Shaping a nanobody against L-rhamnose mutarotase

This site on L-rhamnose mutarotase from Bacillales poses a mixed chemical problem. Methionines and aromatic rings lie among arginines, histidines and acidic side chains, so a binder has to cover greasy surface without stranding the polar groups beside it. All structures and outcomes here come from computation, not from measurement.

Target sequence: MNATRQTMIRTAKLQPDKVDLYQKLHDGIPDINLKHMREAGIVSLRIFREGLTLFMIVETDSALEVSDRVVARELEERWHRLTGDCFAEFWTDANEIFNFSGT

Starting nanobody: QVQLVESGGGLVQPGGSLRLSCAASGRSFRIYEMNWVRQPPGKGLEWVSGINGNGNSTTYADSVEGRFTIIRDNDKKMVYLQMTSLKTEDTAVYYCARTSMFTPKLYYEGQGTQVTVSS

This is the structural model for those sequences.
């Protein structure tokens, strides 16, 4: 129905000693990173953790993307380095293997 | 802090092949998605191809799918664009970029490398 919406699922693994740091980083995520998310058309981004495994579910709407946006590149790079240093295995795209829609 | 240097462009006849290279410096290369974008003469930027951080997911613009292959080598901090069956419409300056899901799709950082497809 809405051709501009997409869902993406990714998984990653944390290093055992980085679980609390990863949570703390997200508890204090800077406003600029939230602005970058909104302007990229991200409607929802949720990260779940079971043990050391993370599951990220992202919904985007390309109609909401600001195409001429400016990303604060140094701050984005710092965020990716800080969070990325917590990973034992970096984000991998998950394949959809079953889909039921009741609509 | 990260510099990207594109190379491997040149003059080639239609139907020919080229491999473009993108060398990155700095830390944490493998956390970034990498893209190729291009700018044909007198036209705007267009996205060509992307690859995720660990290299197991690739995407292509419809106009290049089946002809171009994006590859990355995380140990050497390199991204490549293997181009085959080149057409005159592929003539452009080609740029690589580090991106994330937040980065605009038509983003680039380096000076680019010129590909000219002409008989």
């Amino acid at each position: 129905m809405n051709a501009t919406r997409q869902t993406m699922i990714r998984t990653a693994k944390l290093q055992p000693d980085k679980v609390d740091l990863y949570q703390k980083l997200h508890d204090g995520i800077p406003d600029i990173n939230l602005k970058h998310m909104r302007e990229a058309g991200i409607v929802s981004l949720r990260i779940f953790r079971e043990g050391l495994t993370l599951f990220m579910i992202v919904e985007t709407d390309s109609a909401l993307e600001v195409s001429d946006r400016v990303v604060a590149r140094e701050l984005e790079e710092r965020w990716h380095r800080l969070t990325g240093d917590c990973f034992a295995e970096f984000w991998t795209d998950a394949n959809e293997i079953f889909n039921f829609s009741g609509t | 802090q990260v510099q990207l240097v594109e190379s491997g462009g040149g003059l080639v006849q239609p139907g020919g092949s080229l491999r473009l290279s993108c060398a990155a410096s700095g830390r944490s290369f493998r956390i970034y998605e990498m893209n190729w974008v291009r700018q044909p003469p007198g036209k705007g930027l267009e996205w060509v191809s992307g690859i995720n951080g660990n290299g197991n997911s690739t995407t292509y613009a419809d106009s290049v799918e089946g002809r171009f292959t994006i590859i990355r080598d995380n140990d050497k901090k390199m991204v490549y664009l293997q181009m085959t069956s080149l057409k005159t419409e592929d003539t452009a300056v080609y740029y690589c970029a580090r991106t994330s899901m937040f980065t605009p799709k038509l983003y680039y950082e380096g000076q680019g490398t010129q590909v000219t497809v002409s008989s």

Numbering is sequential along each chain and follows no antibody scheme. Initially, the nanobody's CDR1 lies against target H80 and F90, its CDR2 hydrogen-bonds to target T92 and D93, and its CDR3 covers target M37, I42 and M56. Each variant is built on the running best, and every change is in the binder.

1. I31F and M101V alter two hydrophobic contacts: I31 rests on target H80, G84 and F90, and M101 on target I42 and M56. The variant is predicted to bind worse than the start. It has no reliable pose, so crowding at 31 or lost reach at 101 is only a guess.

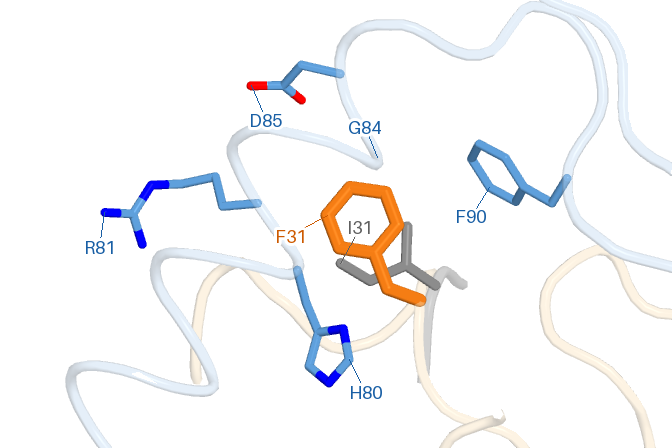
I31F near target H80, G84 and F90, with the old side chain gray, the new one orange and target residues blue. Here and below, any dashes link polar atoms that lie close in one sampled model; the text follows the consensus of the predictions, so the two can differ.

2. Y32W enlarges a ring lying against target H80, while E33S replaces the salt-bridge partner of target R10. Predicted binding is far worse, and the binder cannot be placed with confidence. Serine cannot supply the lost charge, although the bulky tryptophan may also contribute.

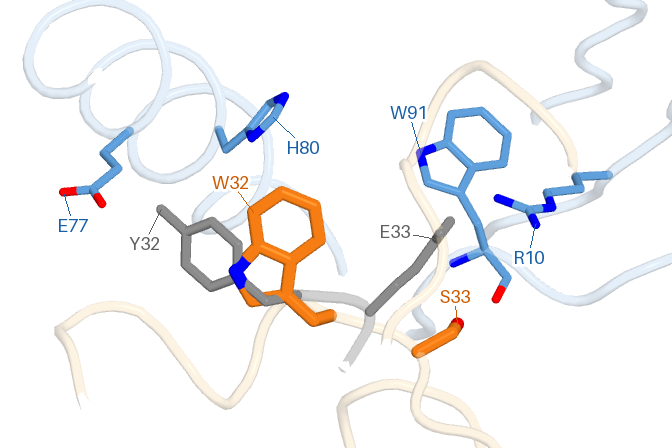
Y32W and E33S beside target R10, E77, H80 and W91.

3. E33D shortens the acid paired with target R10. F102Y adds a hydroxyl to a ring touching target H36, M37, I42, E76 and H80. Together they are predicted to bind worse. With the pose uncertain, contacts cannot say which change is responsible.

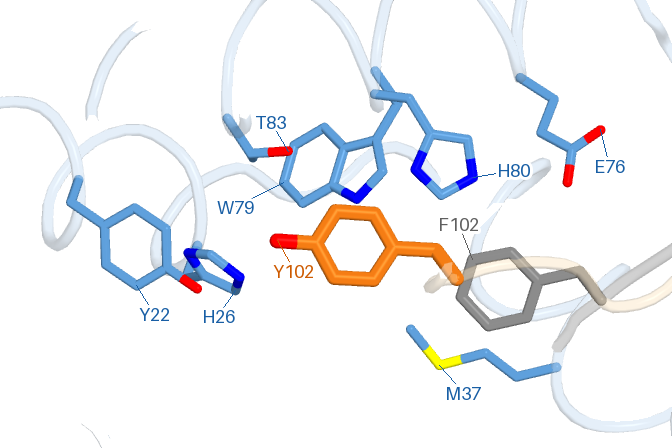
F102Y, laid onto the earlier design's pose, among target H26, M37, E76, W79 and H80.

4. S100Y replaces a serine that hydrogen-bonds to target E76 and touches H80, and P104D replaces a proline resting on target R69. This variant is predicted to bind worse, leaving the start as the running best. No dependable pose emerges, but tyrosine may be too large for the serine's space.

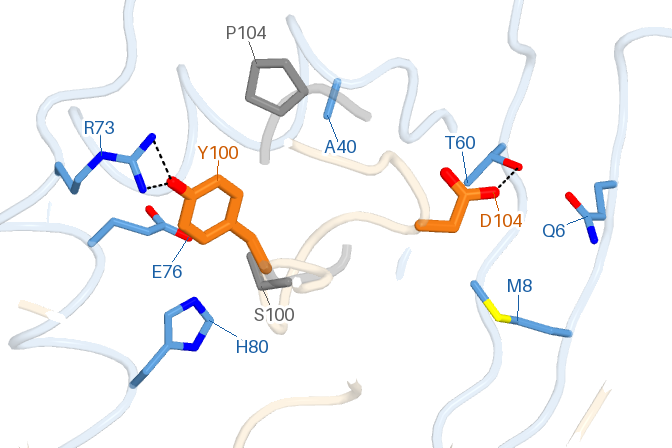
S100Y and P104D with target A40, T60, E76 and H80.

5. S57K and P104R add positive charges where S57 hydrogen-bonds to target D93 and P104 touches target R69. The pair is predicted to bind better and is carried forward. K57 lies against D93, while R104 reaches target A40 and T60, hydrogen-bonds to the A40 backbone, and bonds to R69 through its own backbone. Binder N52 also gains a hydrogen bond to D93. Arginine's reach plausibly helps, though neither change is isolated.

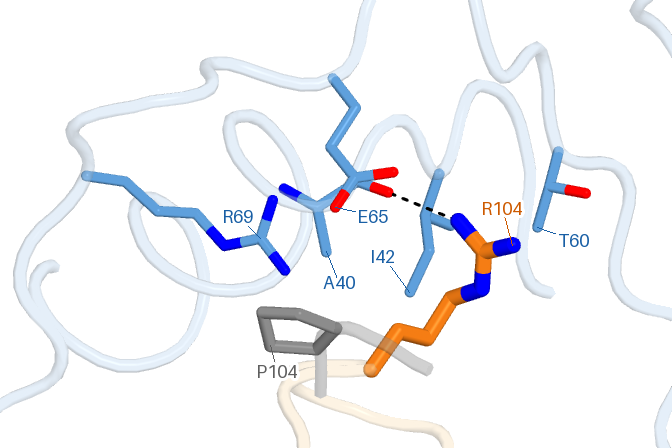
P104R near target A40, T60 and R69, with the old binder laid onto the new pose.

6. Y32H changes the ring against target H80, and E33D shortens the partner of target R10. Predicted binding is about the same, so neither is kept. H32 only grazes H80, but D33 preserves the salt bridge. Either acid apparently serves, which casts suspicion on F102Y in variant 3.

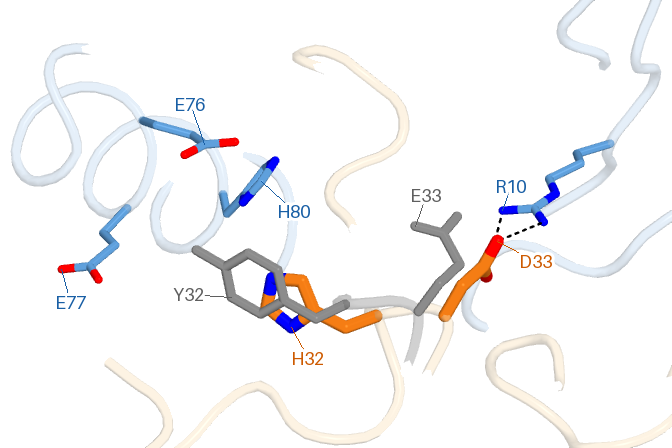
Y32H and E33D alongside target R10, E76, E77 and H80.

7. F102R replaces a ring that now sits on target M37 and L45, and R104I replaces the arginine reaching target A40 and T60. The result is predicted to bind worse. R102 retains those neighbors and hydrogen-bonds to target H26. I104 touches target I42 but lacks the A40 bond, and binder T103 loses its bond to target E76. Those losses, or placing a charge in greasy surroundings, could explain it.

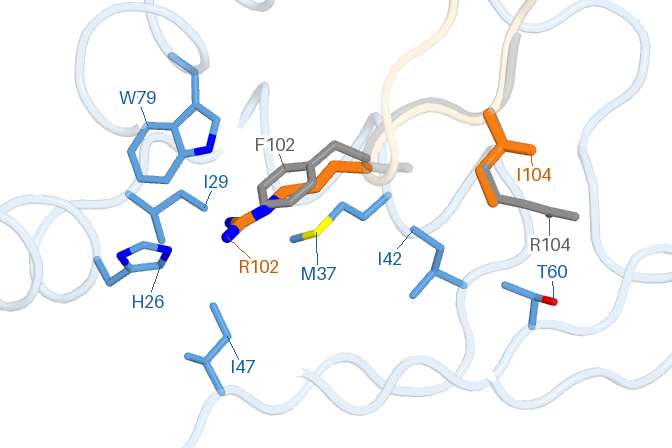
F102R and R104I among target H26, M37, I42 and T60.

8. Y32F removes the hydroxyl from the ring beside target H80, while R104P restores proline in place of the contact with target A40 and T60. The variant is predicted to bind far worse and has no trustworthy pose. Losing arginine's reach is a reasonable suspect, but the hydroxyl may matter too.

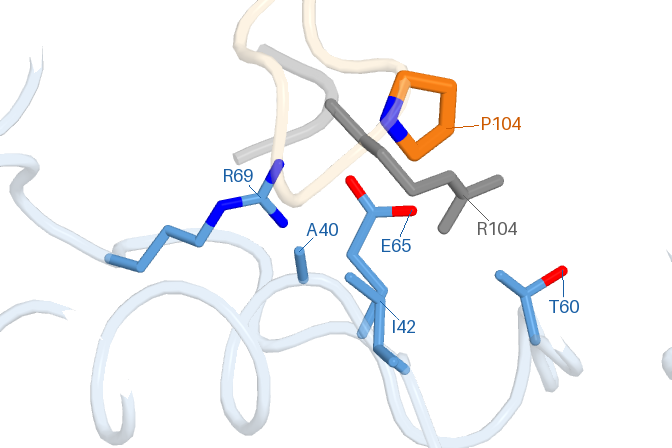
R104P, laid onto the earlier design's pose, near target A40, T60 and R69.

9. N56S alters a residue that just brushes target T92 and D93, and F102L alters the ring on target M37 and L45. Predicted binding is essentially unchanged, and the running best stands. L102 contacts target M37, E76, W79 and H80. Binder S28 gains a bond to the H80 backbone while binder M101 loses packing, so gains and losses may cancel.

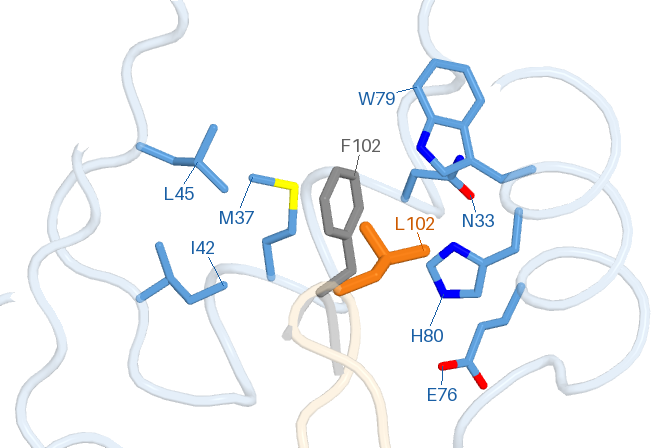
F102L surrounded by target M37, L45, E76, W79 and H80.

10. Y32D and K105E introduce acids where Y32 leans on target H80 and K105 hydrogen-bonds to the backbone of target R69. This combination is predicted to bind worse. Its pose is unresolved, but glutamate cannot donate lysine's hydrogen bond and aspartate offers little packing surface, so either could cost something.

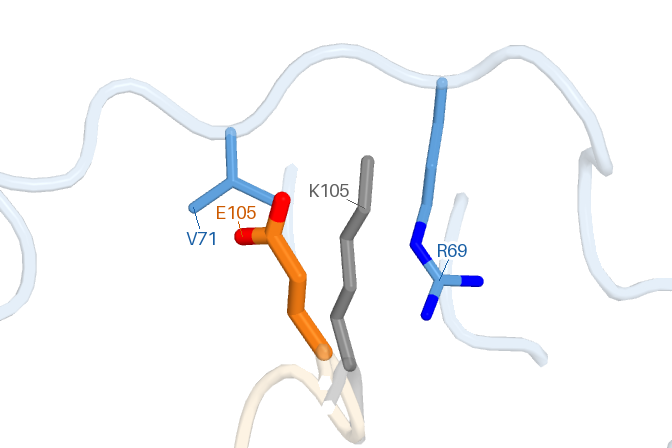
K105E next to target R69 and V71.

11. E33Q neutralizes the partner of target R10, and Y107V shrinks a side chain lying on target V71 and R73. Binding is predicted to be far worse, with no reliable placement. As in variant 2, a large drop accompanies loss of the acid at 33, suggesting that its charge matters, though both variants carry another change.

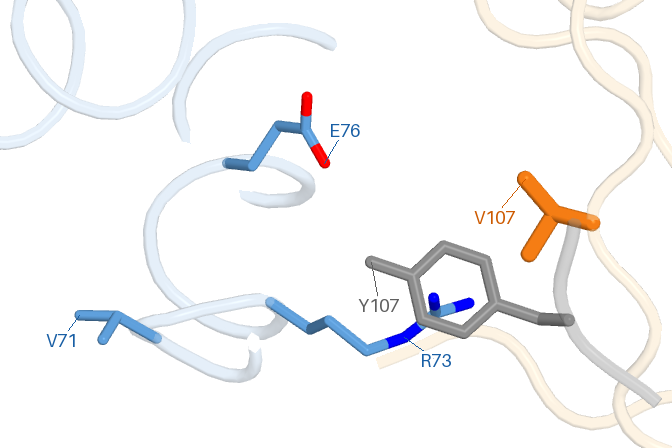
Y107V beside target V71, R73 and E76.

12. N54I replaces an amide hydrogen-bonded to target T92, and R104T shortens the residue extending to target A40 and T60. The variant is predicted to bind worse. The model is too uncertain to give contacts, but isoleucine has no side-chain hydrogen bonding and threonine probably cannot span arginine's distance.

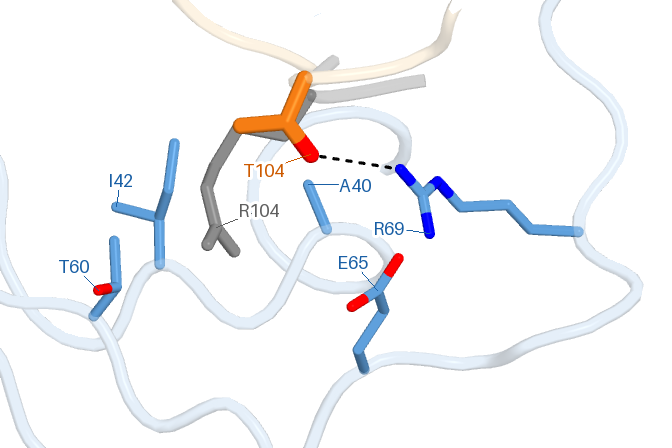
R104T with target A40, I42, T60 and R69.

13. I31L reshapes the contact with target H80 and F90, while K57S returns serine to the position against target D93. Predicted binding stays about level, and neither change is adopted. L31 touches target H80, G84 and F90, and S57 again hydrogen-bonds to D93. Lysine looks dispensable, hinting that P104R mattered more in variant 5.

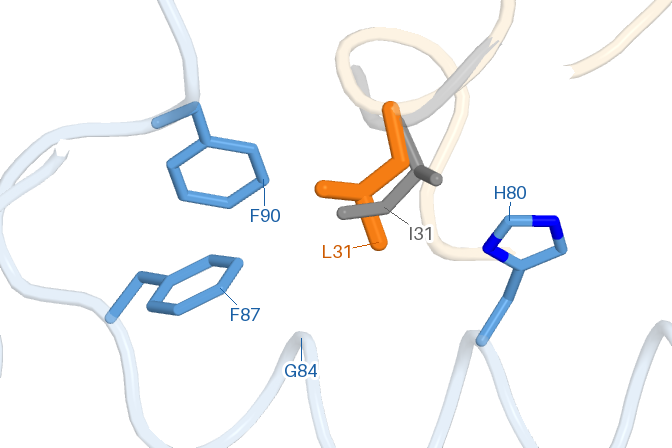
I31L against target H80, G84 and F90.

14. S28T adds a methyl group to a residue skimming target H80 and R81, and G53P replaces a glycine with no consistent target contact. The variant is predicted to bind better and becomes the running best. T28 settles against H80 and R81 and hydrogen-bonds to target E77. P53 only brushes target R10 and W91, but binder N52 and N56 gain contacts with target D93. Threonine's fit, a stiffer CDR2, or both may be responsible.

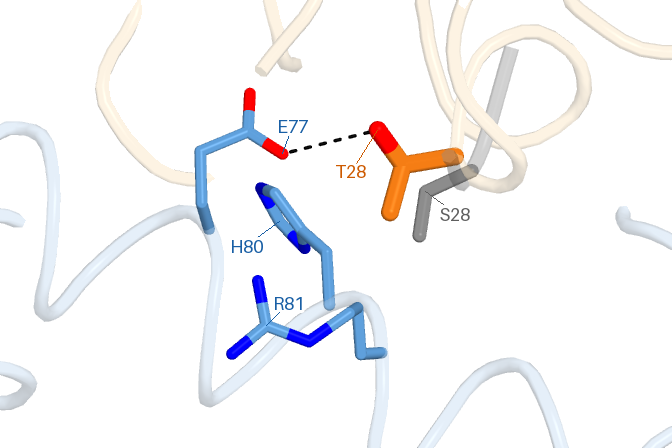
S28T beside target E77, H80 and R81.

15. R27K changes an arginine that lies on target R81, despite their like charges, and forms a salt bridge with target D85. S100E changes a serine now hydrogen-bonded to target H80. The pair is predicted to bind far worse. The binder shifts, K27 lacks the salt bridge, and E100 sits near target E76. Repulsion between those acids and the lost ion pair are both plausible causes.

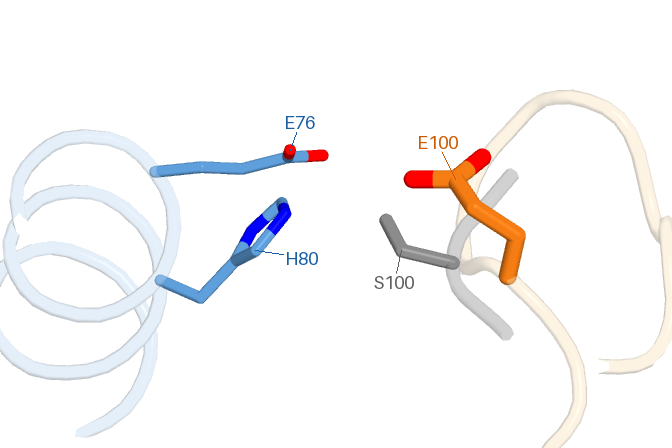
S100E near target E76 and H80.

16. I31T and M101Q make two hydrophobic positions polar: I31 touches target H80 and F90, and M101 now touches target M8 and V58. This variant is predicted to bind far better, and both changes are kept. T31 preserves its packing and adds a hydrogen bond to H80, while Q101 lies against target R10 and hydrogen-bonds to it. Binder F102 also gains contact with target W79. Each new side chain seems to satisfy a polar neighbor, though their shares cannot be separated.

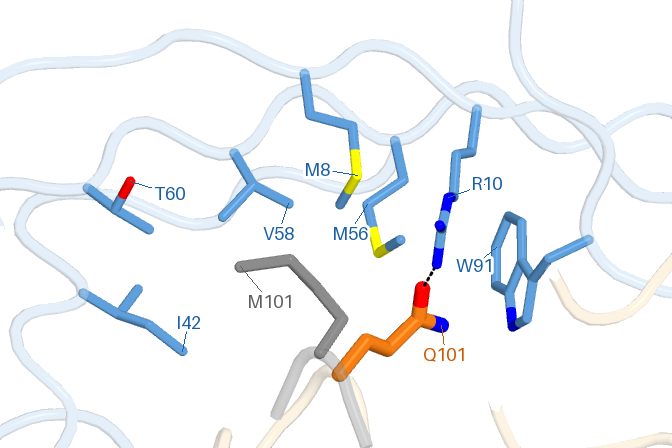
M101Q among target M8, R10, M56 and V58.

17. F102Y adds a hydroxyl to the ring now enclosed by target M37, L45, M56, W79 and H80, and Y107D replaces a ring resting on target R73. Predicted binding is far worse. Y102 hydrogen-bonds to target H26 and D107 forms a salt bridge with R73, but the pose moves and binder E33 loses its bridge to target R10. The new bonds apparently do not repay that disruption.

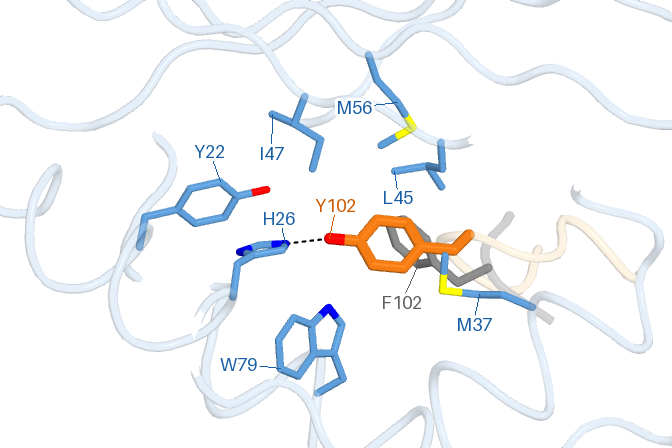
F102Y with target H26, M37, L45, M56 and W79.

18. N52E puts an acid where asparagine hydrogen-bonds to target D93, and Y107F removes the hydroxyl from the ring on target R73. The variant is predicted to bind worse. F107 touches target V71, R73 and E76. E52 bonds to target T92 and the D93 backbone but sits near D93's charge, and binder N54 loses its bonds to target W91 and T92. Repulsion that unsettles CDR2 is a likely explanation.

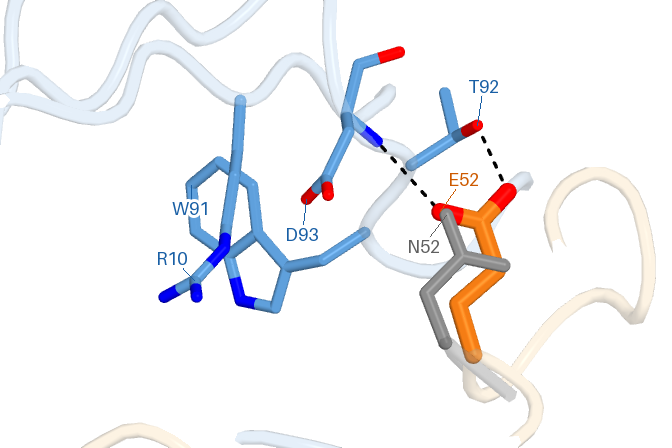
N52E beside target R10, W91, T92 and D93.

The overall best is variant 16, which carries S28T, I31T, G53P, S57K, M101Q and P104R. It is predicted to bind far better than the start, and its interface is modelled with confidence.

Final sequence: QVQLVESGGGLVQPGGSLRLSCAASGRTFRTYEMNWVRQPPGKGLEWVSGINPNGNKTTYADSVEGRFTIIRDNDKKMVYLQMTSLKTEDTAVYYCARTSQFTRKLYYEGQGTQVTVSS

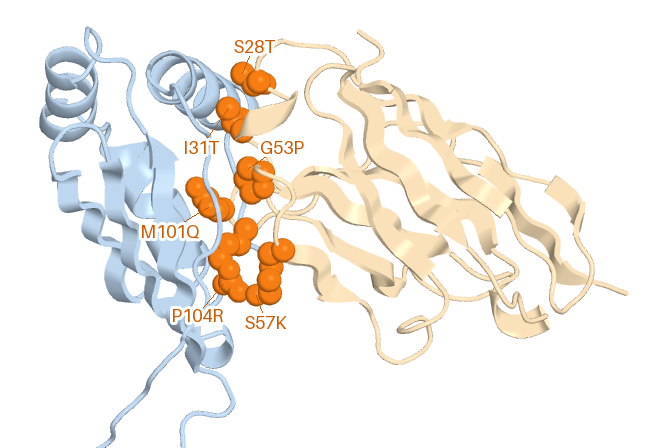
The whole final complex, with the target pale blue, the binder pale orange and side chains that differ from the start as orange spheres.

For this target, the predictions favor a hydrophobic anchor surrounded by well-matched polar groups, with the caveat that every change was tested in a pair. Binder position 102 suits phenylalanine or leucine against target M37, W79 and H80. Target R10 is best met by an acid at binder 33 and glutamine at 101. A long hydrogen-bond donor, arginine, at 104 reaches the backbone of target A40.

Threonines at binder 28 and 31 combine packing with hydrogen bonds along the target helix bearing E77 and H80, helped by a ring at binder 32. Neutral amides at binder 52 and 54, flanking proline, suit target W91 to D93, while binder 56 and 57 appear more forgiving.

The predictions argue against acids at binder 52 or 100, which face target acids, and against tyrosine or arginine at 102, a neutral residue at 33 or a short one at 104. They also favor leaving binder R27, K105 and Y107 in place. A new hydrogen bond or salt bridge seems to pay only when the surrounding interface survives it.